The surface this antibody Fv covers on its target, a DUF4911 domain-containing protein from a Clostridiales bacterium, consists of a strand, the loop that follows it and a neighboring helical face. Every structure and outcome here is computed, and none has been measured.

Target sequence: MRSLEVLRRRTQLGDTDCTLVYFITVDDIADAATELRFESYGVGITICERDETAVVRCVTQSSLSVFELVRKLHDHTVTPVTVADVVYDWLACCEAAS

Starting design: VH: QVQLVQSGAEVKKPGSSVKVSCKASGGTISRMQISWVRQAPGQGLEWMGWIKSSKGKTNYAQKFQGRVIITADESSNTAYMELNSLKSEDTAVYYCAKLGLLEVIYMNFNGPGDTDIWGQGTMVTVSS VL: DIVLTQTPLSLPVSLGDQASISCRSSQSLLNKDGNTWLHWYLQKPGQSPKLLIYKVSNRASGVPDRFSGSGSGTDFTLKISRVEAEDLGVYFCSQNLKGLTYTFGAGTKLELK

Co-folded model of the target and the binder:
């Protein structure tokens, strides 16, 4: 699993100013049935001052989609404790929910 | 550890309604997507719907649309499933579950659980 | 609606046997995100179902490596390399393509001969 920082922002969590780092993870996957190899992308968030990190692994194989997801996480100031919920919503997104 | 604890068994007459409760402990119901799944005696699993109360969203299986109402009460940390117009075919064990299908890693803090969590089941018997 | 068809519905075995259970979907479970949203559950007698395998081939936490999942598109297989007594119960495949709805197969009962 490799990671790439994409965005960061400052925000106030409780009474403390914090830096949130939004990053992508990359996992190399080998499909035994087809013998093909491909990359799978996840997302992660770190609160630097607390050293708290959450990673949702293997969310999509689309690099375009995962960058869009990370931008949404950043823009909505998503935190490590809530990121899995937001990813569930994002995966469930359909034409009506976009 | 997150646990889901359901209300006790119920016996109902055809045409009535049942409301089953599902209380979360060790976690917050508003941070979960709670599904309801039933299992008739000797039969397979049947998904009924889910609720995501923090988003004000529900989704119901087409078979149950119009008969099932899934709700949550954040103050009591409890989800509910109400099934109306009961028939004998609705005799089943009803489960609430958090279906964890994402791989989530938490580092240096205690995050919400990322594994499946199932309630113990609630037997609902519909008979004359 | 996506229909999952499991075969066989009953699989009698002896302890130590290899077991194989099939699940076929009425439509592809491959999502645009590159994930295939096919999962396997085990329900032991008197217990709630438990996740065994997610997204075709990934073992859930604490699941022994004698369990393996494979397949693509519409055809999927769960294999047990050496059946133990604790593996007896009913196996369900399930799908949640796009995360909006769930369906389950009818189940395969793994039981002693």
């Amino acid at each position: 699993m490799r990671s790439l920082e994409v965005l960061r922002r400052r925000t106030q969590l409780g009474d403390t100013d914090c830096t949130l780092v939004y990053f992508i993870t990359v996992d190399d996957i080998a499909d035994a049935a087809t013998e093909l190899r491909f990359e799978s992308y996840g997302v992660g968030i770190t609160i630097c001052e607390r050293d708290e990190t959450a990673v949702v692994r293997c969310v999509t194989q689309s690099s375009l989609s995962v960058f869009e997801l990370v931008r949404k996480l950043h823009d909505h100031t998503v935190t490590p404790v809530t990121v899995a919920d937001v990813v569930y919503d994002w995966l469930a997104c359909c034409e009506a929910a976009s | 550890q997150v646990q889901l604890v359901q209300s006790g068994a119920e016996v109902k007459k055809p045409g009535s309604s049942v409301k089953v409760s599902c209380k979360a402990s060790g976690g917050t119901i508003s941070r979960m997507q709670i599904s309801w799944v039933r299992q008739a005696p000797g039969q397979g699993l049947e998904w009924m719907g889910w609720i995501k109360s923090s988003k004000g969203k529900t989704n119901y299986a087409q078979k149950f649309q119009g008969r099932v109402i899934i709700t949550a009460d954040e103050s009591s940390n409890t989800a509910y499933m109400e099934l109306n117009s009961l028939k004998s075919e609705d005799t089943a064990v009803y489960y609430c579950a958090k279906l964890g299908l994402l791989e989530v890693i938490y580092m240096n803090f205690n995050g919400p659980g990322d594994t499946d969590i199932w309630g113990q089941g609630t037997m609902v018997t519909v008979s004359s | 609606d996506i229909v999952l068809t499991q075969t066989p519905l009953s699989l009698p075995v002896s302890l130590g046997d290899q077991a194989s259970i099939s699940c076929r979907s009425s439509q592809s479970l491959l999502n645009k995100d590159g994930n295939t949203w096919l999962h396997w559950y085990l329900q032991k007698p008197g217990q709630s179902p438990k996740l065994l395998i997610y997204k075709v081939s990934n073992r859930a936490s604490g699941v022994p490596d004698r369990f393996s999942g494979s397949g693509s598109g519409t055809d999927f297989t769960l294999k047990i390399s050496r059946v133990e007594a604790e593996d007896l119960g009913v196996y369900f495949c399930s799908q949640n393509l796009k995360g909006l709805t769930y369906t389950f197969g009818a189940g395969t009962k793994l039981e002693l001969k």

Numbering runs sequentially along each chain, and residues marked VH or VL belong to the binder. At the start, CDR-H3 pairs with the target's strand from Asp51 to Arg57 and reaches across to the helix. CDR-H2 lysines meet the target's Asp85 and Asp89, while CDR-L1 lies near its Val59 and Thr60. The starting design serves as the current lead until a trial improves on it.

Trial 1. VL Gly34, in CDR-L1, just grazes the target's Gln61. What does VL p.Gly34Glu do?

Result: Predicted affinity is essentially unchanged, and the substitution is not kept. The glutamate finds no lasting partner, so it probably faces solvent.

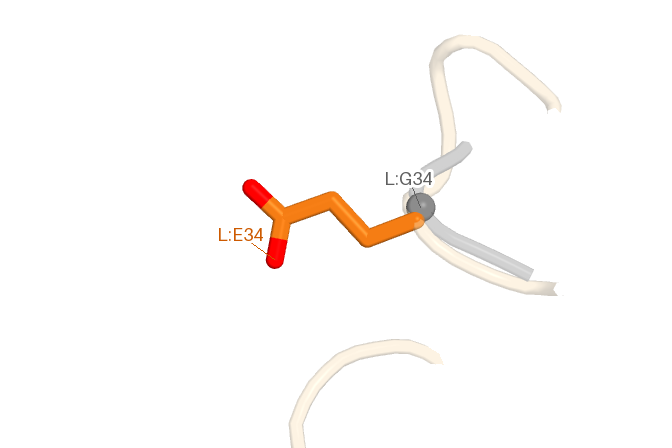
VL p.Gly34Glu, with the old binder laid onto the new pose and no target residue near enough to draw; close-ups show old side chains gray, new ones orange and target residues blue. In every panel, a dashed line is a polar contact in that particular model; some don't hold up in repeat predictions, and the text doesn't count them.

Trial 2. VH Val104, in CDR-H3, rests against the target's Val56 and Ala84. How does the slightly larger side chain of VH p.Val104Ile fare?

Result: The variant is predicted to bind about as tightly and is set aside. Isoleucine touches the same residues, suggesting that an extra carbon fits but adds little. VH Asp114 also gains a hydrogen bond to the target's Tyr88, without evident benefit.

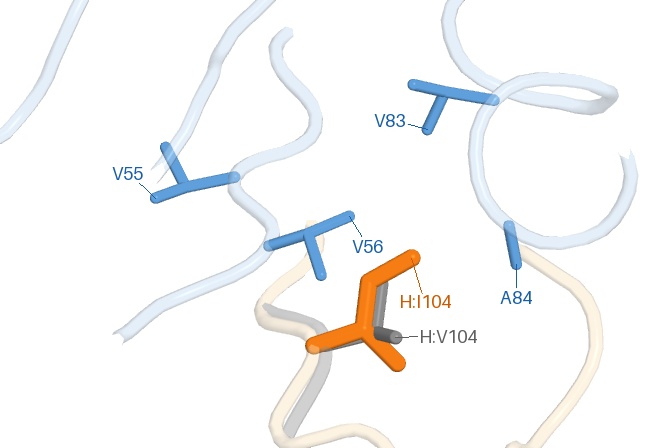
VH p.Val104Ile with target Val55, Val56, Val83 and Ala84.

Trial 3. VL Leu100, in CDR-L3, has no consistent contact with the target. Does VL p.Leu100Ile make a difference?

Result: The substitution is computed to be neutral, so the current lead stays. Isoleucine only brushes the target's Ala92. Elsewhere, VH Gln33 gains contact with Tyr88 while VL Asp33 loses its backbone hydrogen bond to Thr60, changes that may offset each other.

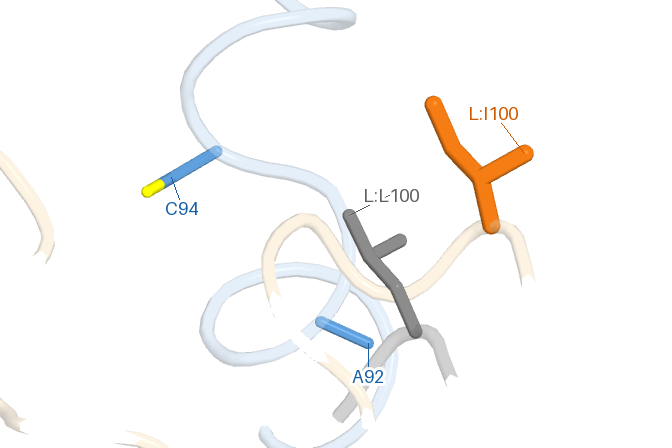
VL p.Leu100Ile with target Ala92 and Cys94.

Trial 4. VH Gln33 has no steady partner, VH Lys52 forms salt bridges with the target's Asp85 and Asp89, and VL Asp33 makes a backbone hydrogen bond to Thr60. What follows from combining VH p.Gln33Arg, VH p.Lys52Tyr and VL p.Asp33Gln?

Result: Predicted affinity rises, and all three substitutions enter the current lead. VH Arg33 takes up a salt bridge to Asp89, and VH Tyr52 lies against Asp85. VL Gln33 hydrogen-bonds to Thr60, contacts Trp90 and pairs its backbone with Gln61, while VL Leu100 now reaches Tyr88. A better-seated CDR-L1 may help, but this trial cannot divide the credit.

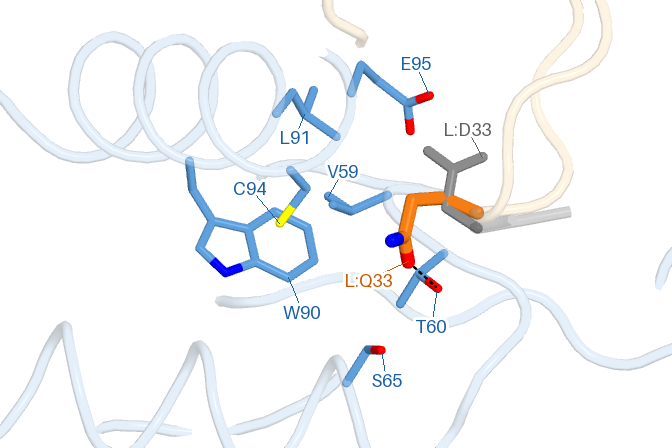
VL p.Asp33Gln with target residues including Thr60, Trp90 and Leu91.

Trial 5. VH Tyr106, in CDR-H3, covers Ala54 on the target's strand. What happens with VH p.Tyr106Glu?

Result: The variant is predicted to bind far more weakly and is discarded. No reliable pose emerges. A plausible reason is that a carboxylate, which is costly to strip of water, poorly replaces an aromatic ring over a nonpolar spot.

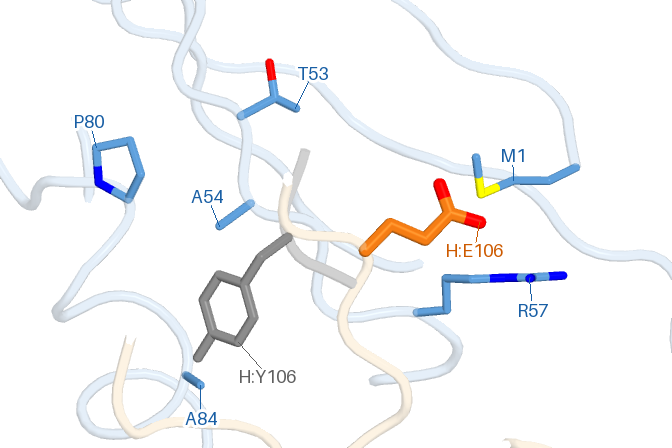
VH p.Tyr106Glu with target residues including Thr53, Ala54 and Arg57.

Trial 6. VH Glu103 pairs its backbone with the target's Arg57, VH Phe109 sits among Glu52, Thr53, Ala54, Pro80 and Val81, and VL Lys32 touches Ser98. What comes of VH p.Glu103Gly, VH p.Phe109Tyr and VL p.Lys32Arg together?

Result: Predicted affinity falls steeply, and none is retained. The complex cannot be modelled with confidence. Glycine might loosen the strand pairing, or tyrosine's hydroxyl might crowd the phenylalanine's niche, but no single substitution can be blamed.

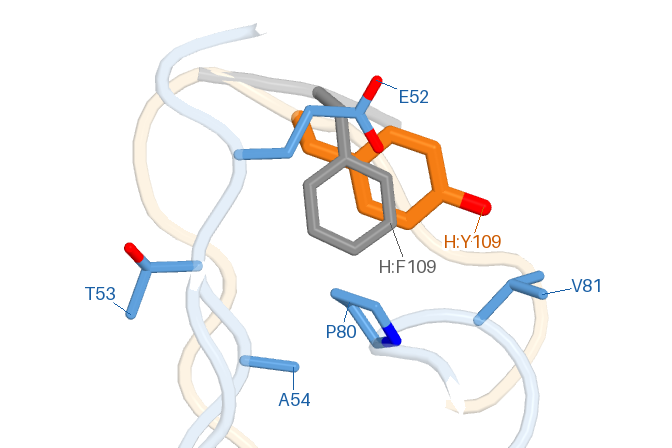
VH p.Phe109Tyr with target Glu52, Thr53, Ala54, Pro80 and Val81.

Trial 7. VL Gln33 engages the target's Thr60, Gln61 and Trp90. What if VL p.Gln33Asp restores the original residue at this position alone?

Result: The reversal is computed to be unfavorable, so glutamine stays. Aspartate barely reaches Thr60 and Leu91. VL Asn35 loses its hydrogen bond to the Val59 backbone, and VL Leu100 leaves Tyr88, although VH Arg33 gains contact there. This isolates a contribution from VL Gln33, whose longer, neutral side chain probably suits the partly hydrophobic site.

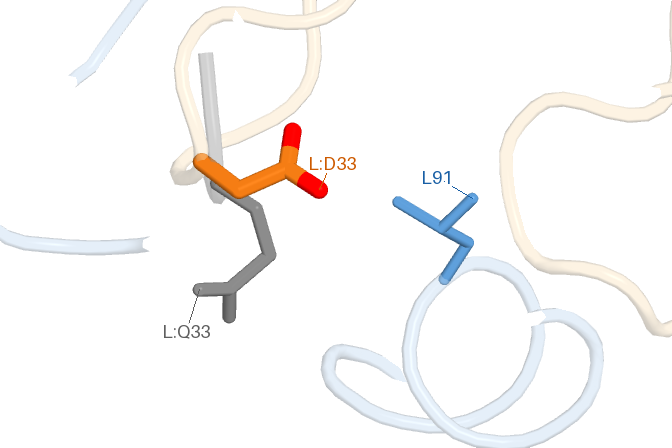
VL p.Gln33Asp with target Leu91, the old binder laid onto the new pose.

Trial 8. VH Met107 lies against the target's Thr53 and shares a backbone hydrogen bond with it. How does VH p.Met107Arg compare?

Result: Predicted affinity holds about level, and methionine remains. Arginine keeps the backbone bond but loses the packing, and VH Pro112 slips off Val81. The main chain seems to matter more here than the side chain.

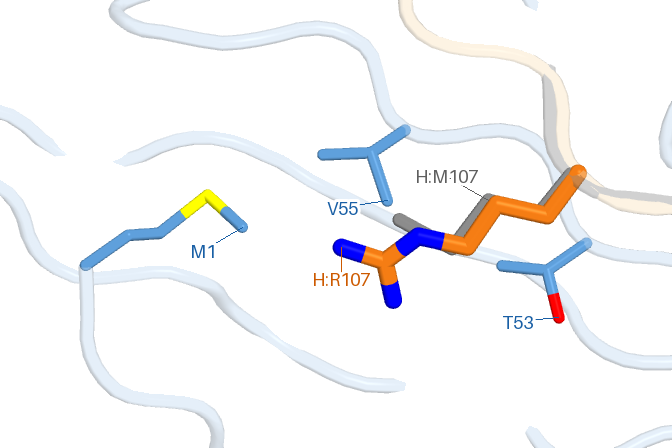
VH p.Met107Arg with target Met1, Thr53 and Val55.

Trial 9. VH Leu102 contacts the target's Val56, Val87 and Tyr88, VL Gln33 holds Thr60, Gln61 and Trp90, and the framework residue VL Trp37 leans on Leu91. What is the effect of VH p.Leu102Met, VL p.Gln33Leu and VL p.Trp37Ile?

Result: This combination is predicted to bind more weakly and is dropped. VH Met102 extends to Ala84 and Leu91, and VL Leu33 adds Leu91 and Cys94, though it bonds to Thr60 only through backbone. VL Ile37 has no stable target contact. Losing the tryptophan or the glutamine amide may outweigh the added packing, but their effects cannot be separated.

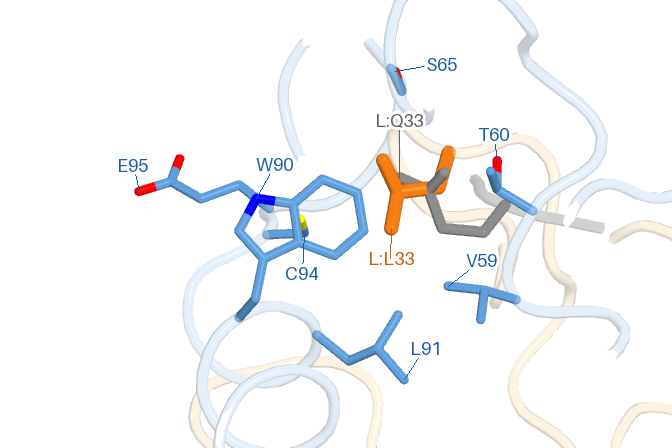
VL p.Gln33Leu with target residues including Thr60, Trp90, Leu91 and Cys94.

Trial 10. In the current lead, VH Val104 nestles against the target's Val56. What does an aromatic ring do there, in VH p.Val104Phe?

Result: The substitution is computed to be strongly unfavorable, yields no dependable pose and is rejected. Since isoleucine is tolerated in trial 2, the likely explanation is a space that accepts a branched aliphatic side chain but is too tight for a ring.

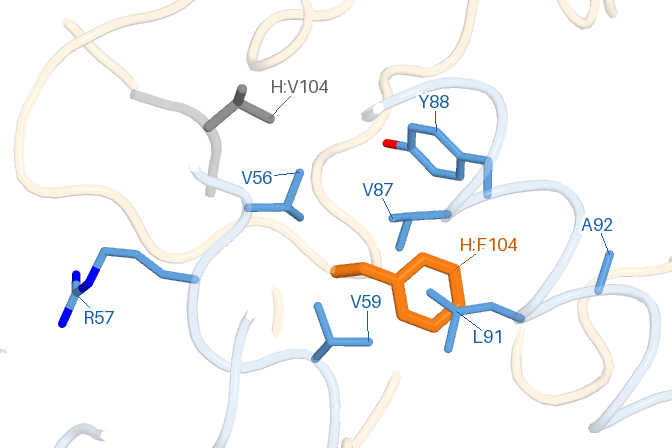
VH p.Val104Phe laid onto the earlier design's pose, with target residues including Val56, Val87 and Tyr88.

Trial 11. VH Leu102 sits against the target's Val56, Val87 and Tyr88, VH Asn108 hydrogen-bonds to Asp51, and VL Gly99 skims Ala92 and Glu95. Where do VH p.Leu102Tyr, VH p.Asn108Ser and VL p.Gly99Asn take the design?

Result: Predicted affinity falls sharply, and the current lead stands. With no trustworthy pose, explanations are tentative: tyrosine may be too bulky, serine too short to reach Asp51, or asparagine too polar for its surroundings.

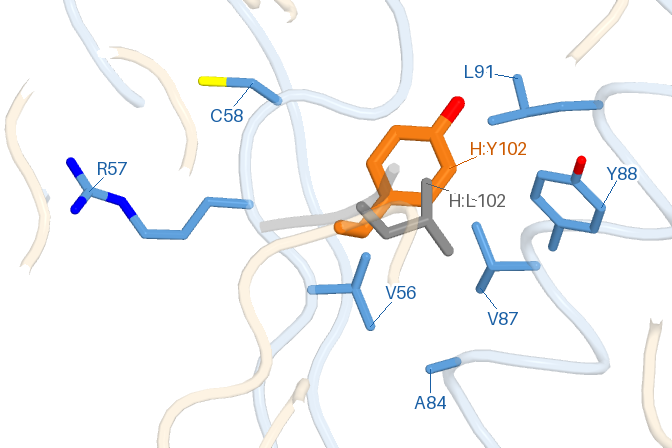
VH p.Leu102Tyr with target residues including Val56, Ala84, Val87 and Tyr88.

Trial 12. VL Gly99, in CDR-L3, makes only glancing contact with the target's Ala92 and Glu95. What does VL p.Gly99Leu do by itself?

Result: The variant is predicted to bind much more tightly and becomes the current lead. Leucine settles against Tyr88, Leu91 and Ala92, and its backbone hydrogen-bonds to Tyr88, while VH Leu101 and VH Leu102 give up their backbone bonds to that residue. VH Arg33 gains contact with Tyr88, VL Gln33 with Leu91, and VL Lys32 with Glu95. Leucine probably buries a hydrophobic patch that glycine leaves uncovered.

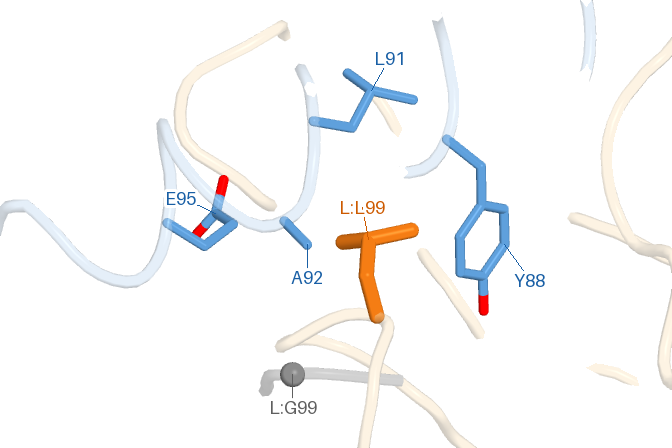
VL p.Gly99Leu with target Tyr88, Leu91, Ala92 and Glu95, the old binder laid onto the new pose.

Trial 13. VH Lys55 forms a salt bridge with the target's Asp89, VH Glu103 forms another with Arg57, and VL Leu99 covers Tyr88, Leu91 and Ala92. How do VH p.Lys55Leu, VH p.Glu103Gln and VL p.Leu99Ser perform together?

Result: Predicted affinity falls a long way, and the set is not adopted. VH Leu55 hardly meets Asp89, VH Gln103 keeps only the backbone bond to Arg57, and VL Ser99 has no steady contact. The bridge from VH Arg33 to Asp89 also disappears. Lost charge pairs and lost hydrophobic cover could both contribute.

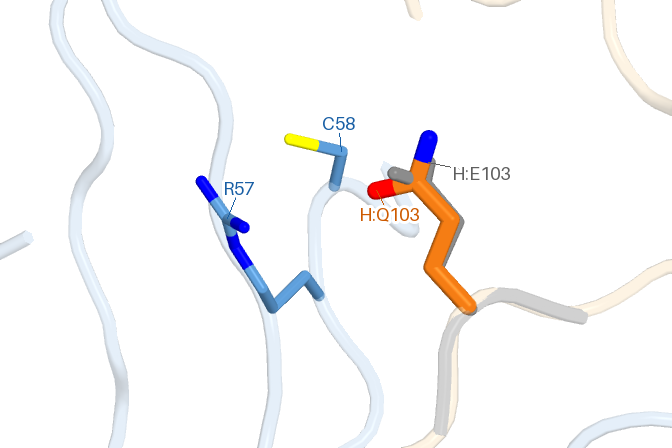
VH p.Glu103Gln with target Arg57 and Cys58.

Trial 14. VH Leu101, in CDR-H3, now makes no sustained contact with the target. Does VH p.Leu101Phe matter?

Result: The substitution is computed to be favorable and joins the current lead. Phenylalanine has no steady target contact either, so the contacts do not explain the gain. It might support the loop from within the antibody.

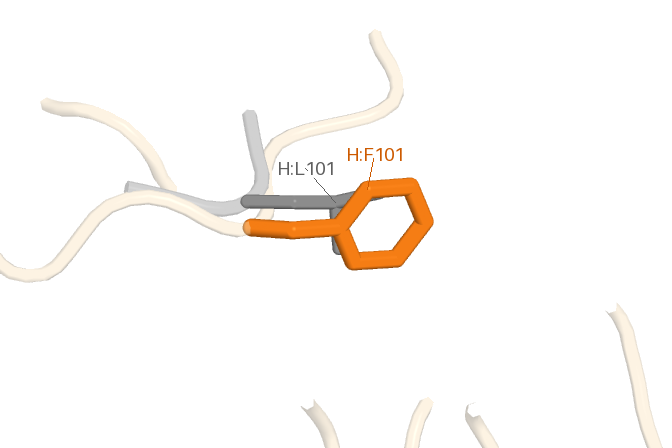
VH p.Leu101Phe, with no target residue close enough to draw.

Trial 15. VH Pro112, in CDR-H3, touches the target's Val81. What changes with VH p.Pro112Phe?

Result: Predicted affinity is much the same, and proline is retained. Phenylalanine does not maintain the contact with Val81, which suggests that this contact contributes little.

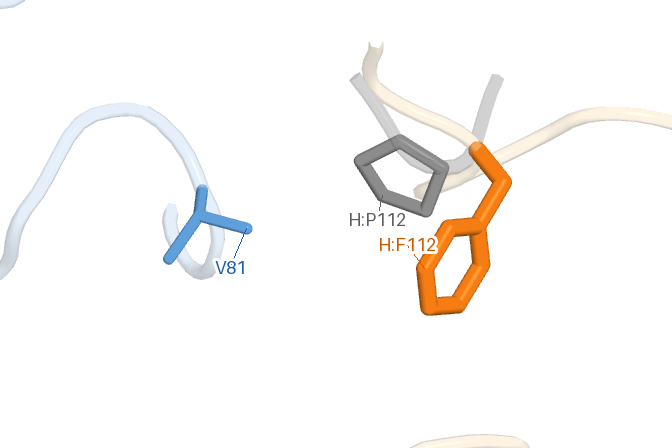
VH p.Pro112Phe with target Val81.

Trial 16. VH Glu103 binds the target's Arg57 through both backbone and charge, VL Gln33 meets Thr60, Gln61, Trp90 and Leu91, and VL Leu99 lies on Tyr88, Leu91 and Ala92. What do VH p.Glu103Asn, VL p.Gln33Asp and VL p.Leu99Gly produce?

Result: The variant is predicted to bind far more weakly and is not carried forward. The pose shifts. VH Asn103 stays on Arg57 without the salt bridge, VL Asp33 makes a backbone hydrogen bond to Ser40 instead, and VL Gly99 loses its hold. The CDR contacts from VH Arg33 to Asp89 and from VH Tyr52 to Asp85 also vanish. Trials 7 and 12 suggest that both VL reversals hurt, while the share due to VH Asn103 is unknown.

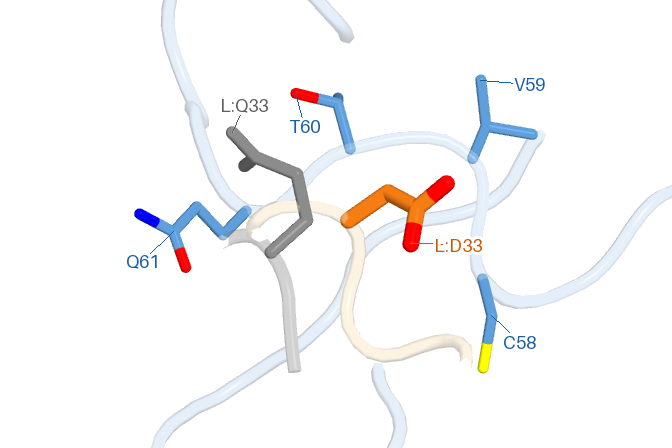
VL p.Gln33Asp with target Cys58, Val59, Thr60 and Gln61, the old binder laid onto the new pose.

The best design overall comes from trial 14 and carries VH p.Gln33Arg, VH p.Lys52Tyr, VH p.Leu101Phe, VL p.Asp33Gln and VL p.Gly99Leu. Its interface is modelled with confidence, and it is predicted to bind far more tightly than the start.

Final design: VH: QVQLVQSGAEVKKPGSSVKVSCKASGGTISRMRISWVRQAPGQGLEWMGWIYSSKGKTNYAQKFQGRVIITADESSNTAYMELNSLKSEDTAVYYCAKLGFLEVIYMNFNGPGDTDIWGQGTMVTVSS VL: DIVLTQTPLSLPVSLGDQASISCRSSQSLLNKQGNTWLHWYLQKPGQSPKLLIYKVSNRASGVPDRFSGSGSGTDFTLKISRVEAEDLGVYFCSQNLKLLTYTFGAGTKLELK

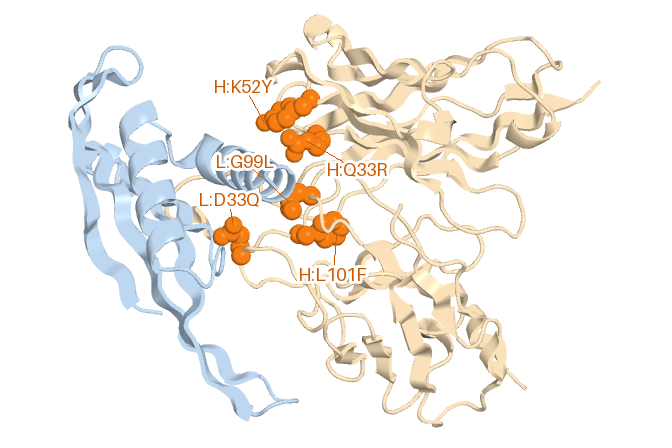
The final complex, with the target pale blue, the binder pale orange and side chains that differ from the start as orange spheres.

The predictions favor a binder that pairs its backbone with the target's Thr53, Val55 and Arg57 and covers the nonpolar surface alongside. That means valine or isoleucine at VH 104 against Val56 and Ala84, and tyrosine at VH 106 over Ala54. On the helix, they favor leucine at VL 99 against Tyr88, Leu91 and Ala92, and glutamine at VL 33 between Thr60 and Trp90. Phenylalanine at VH 101 is also preferred, for reasons that remain unclear.

The best model further uses VH Arg33 and VH Lys55 against Asp89, VH Tyr52 at Asp85, VH Glu103 at Arg57, VH Asn108 at Asp51, and hydrophobic packing from VH Leu102, VH Phe109 and VL Trp37. These are tested only in combination, so keeping them is the cautious choice. VH 107, VH 112, VL 34 and VL 100 tolerate the substitutions tried. The predictions argue against phenylalanine at VH 104, glutamate at VH 106, aspartate at VL 33, and leaving the helical patch bare with a tiny side chain at VL 99.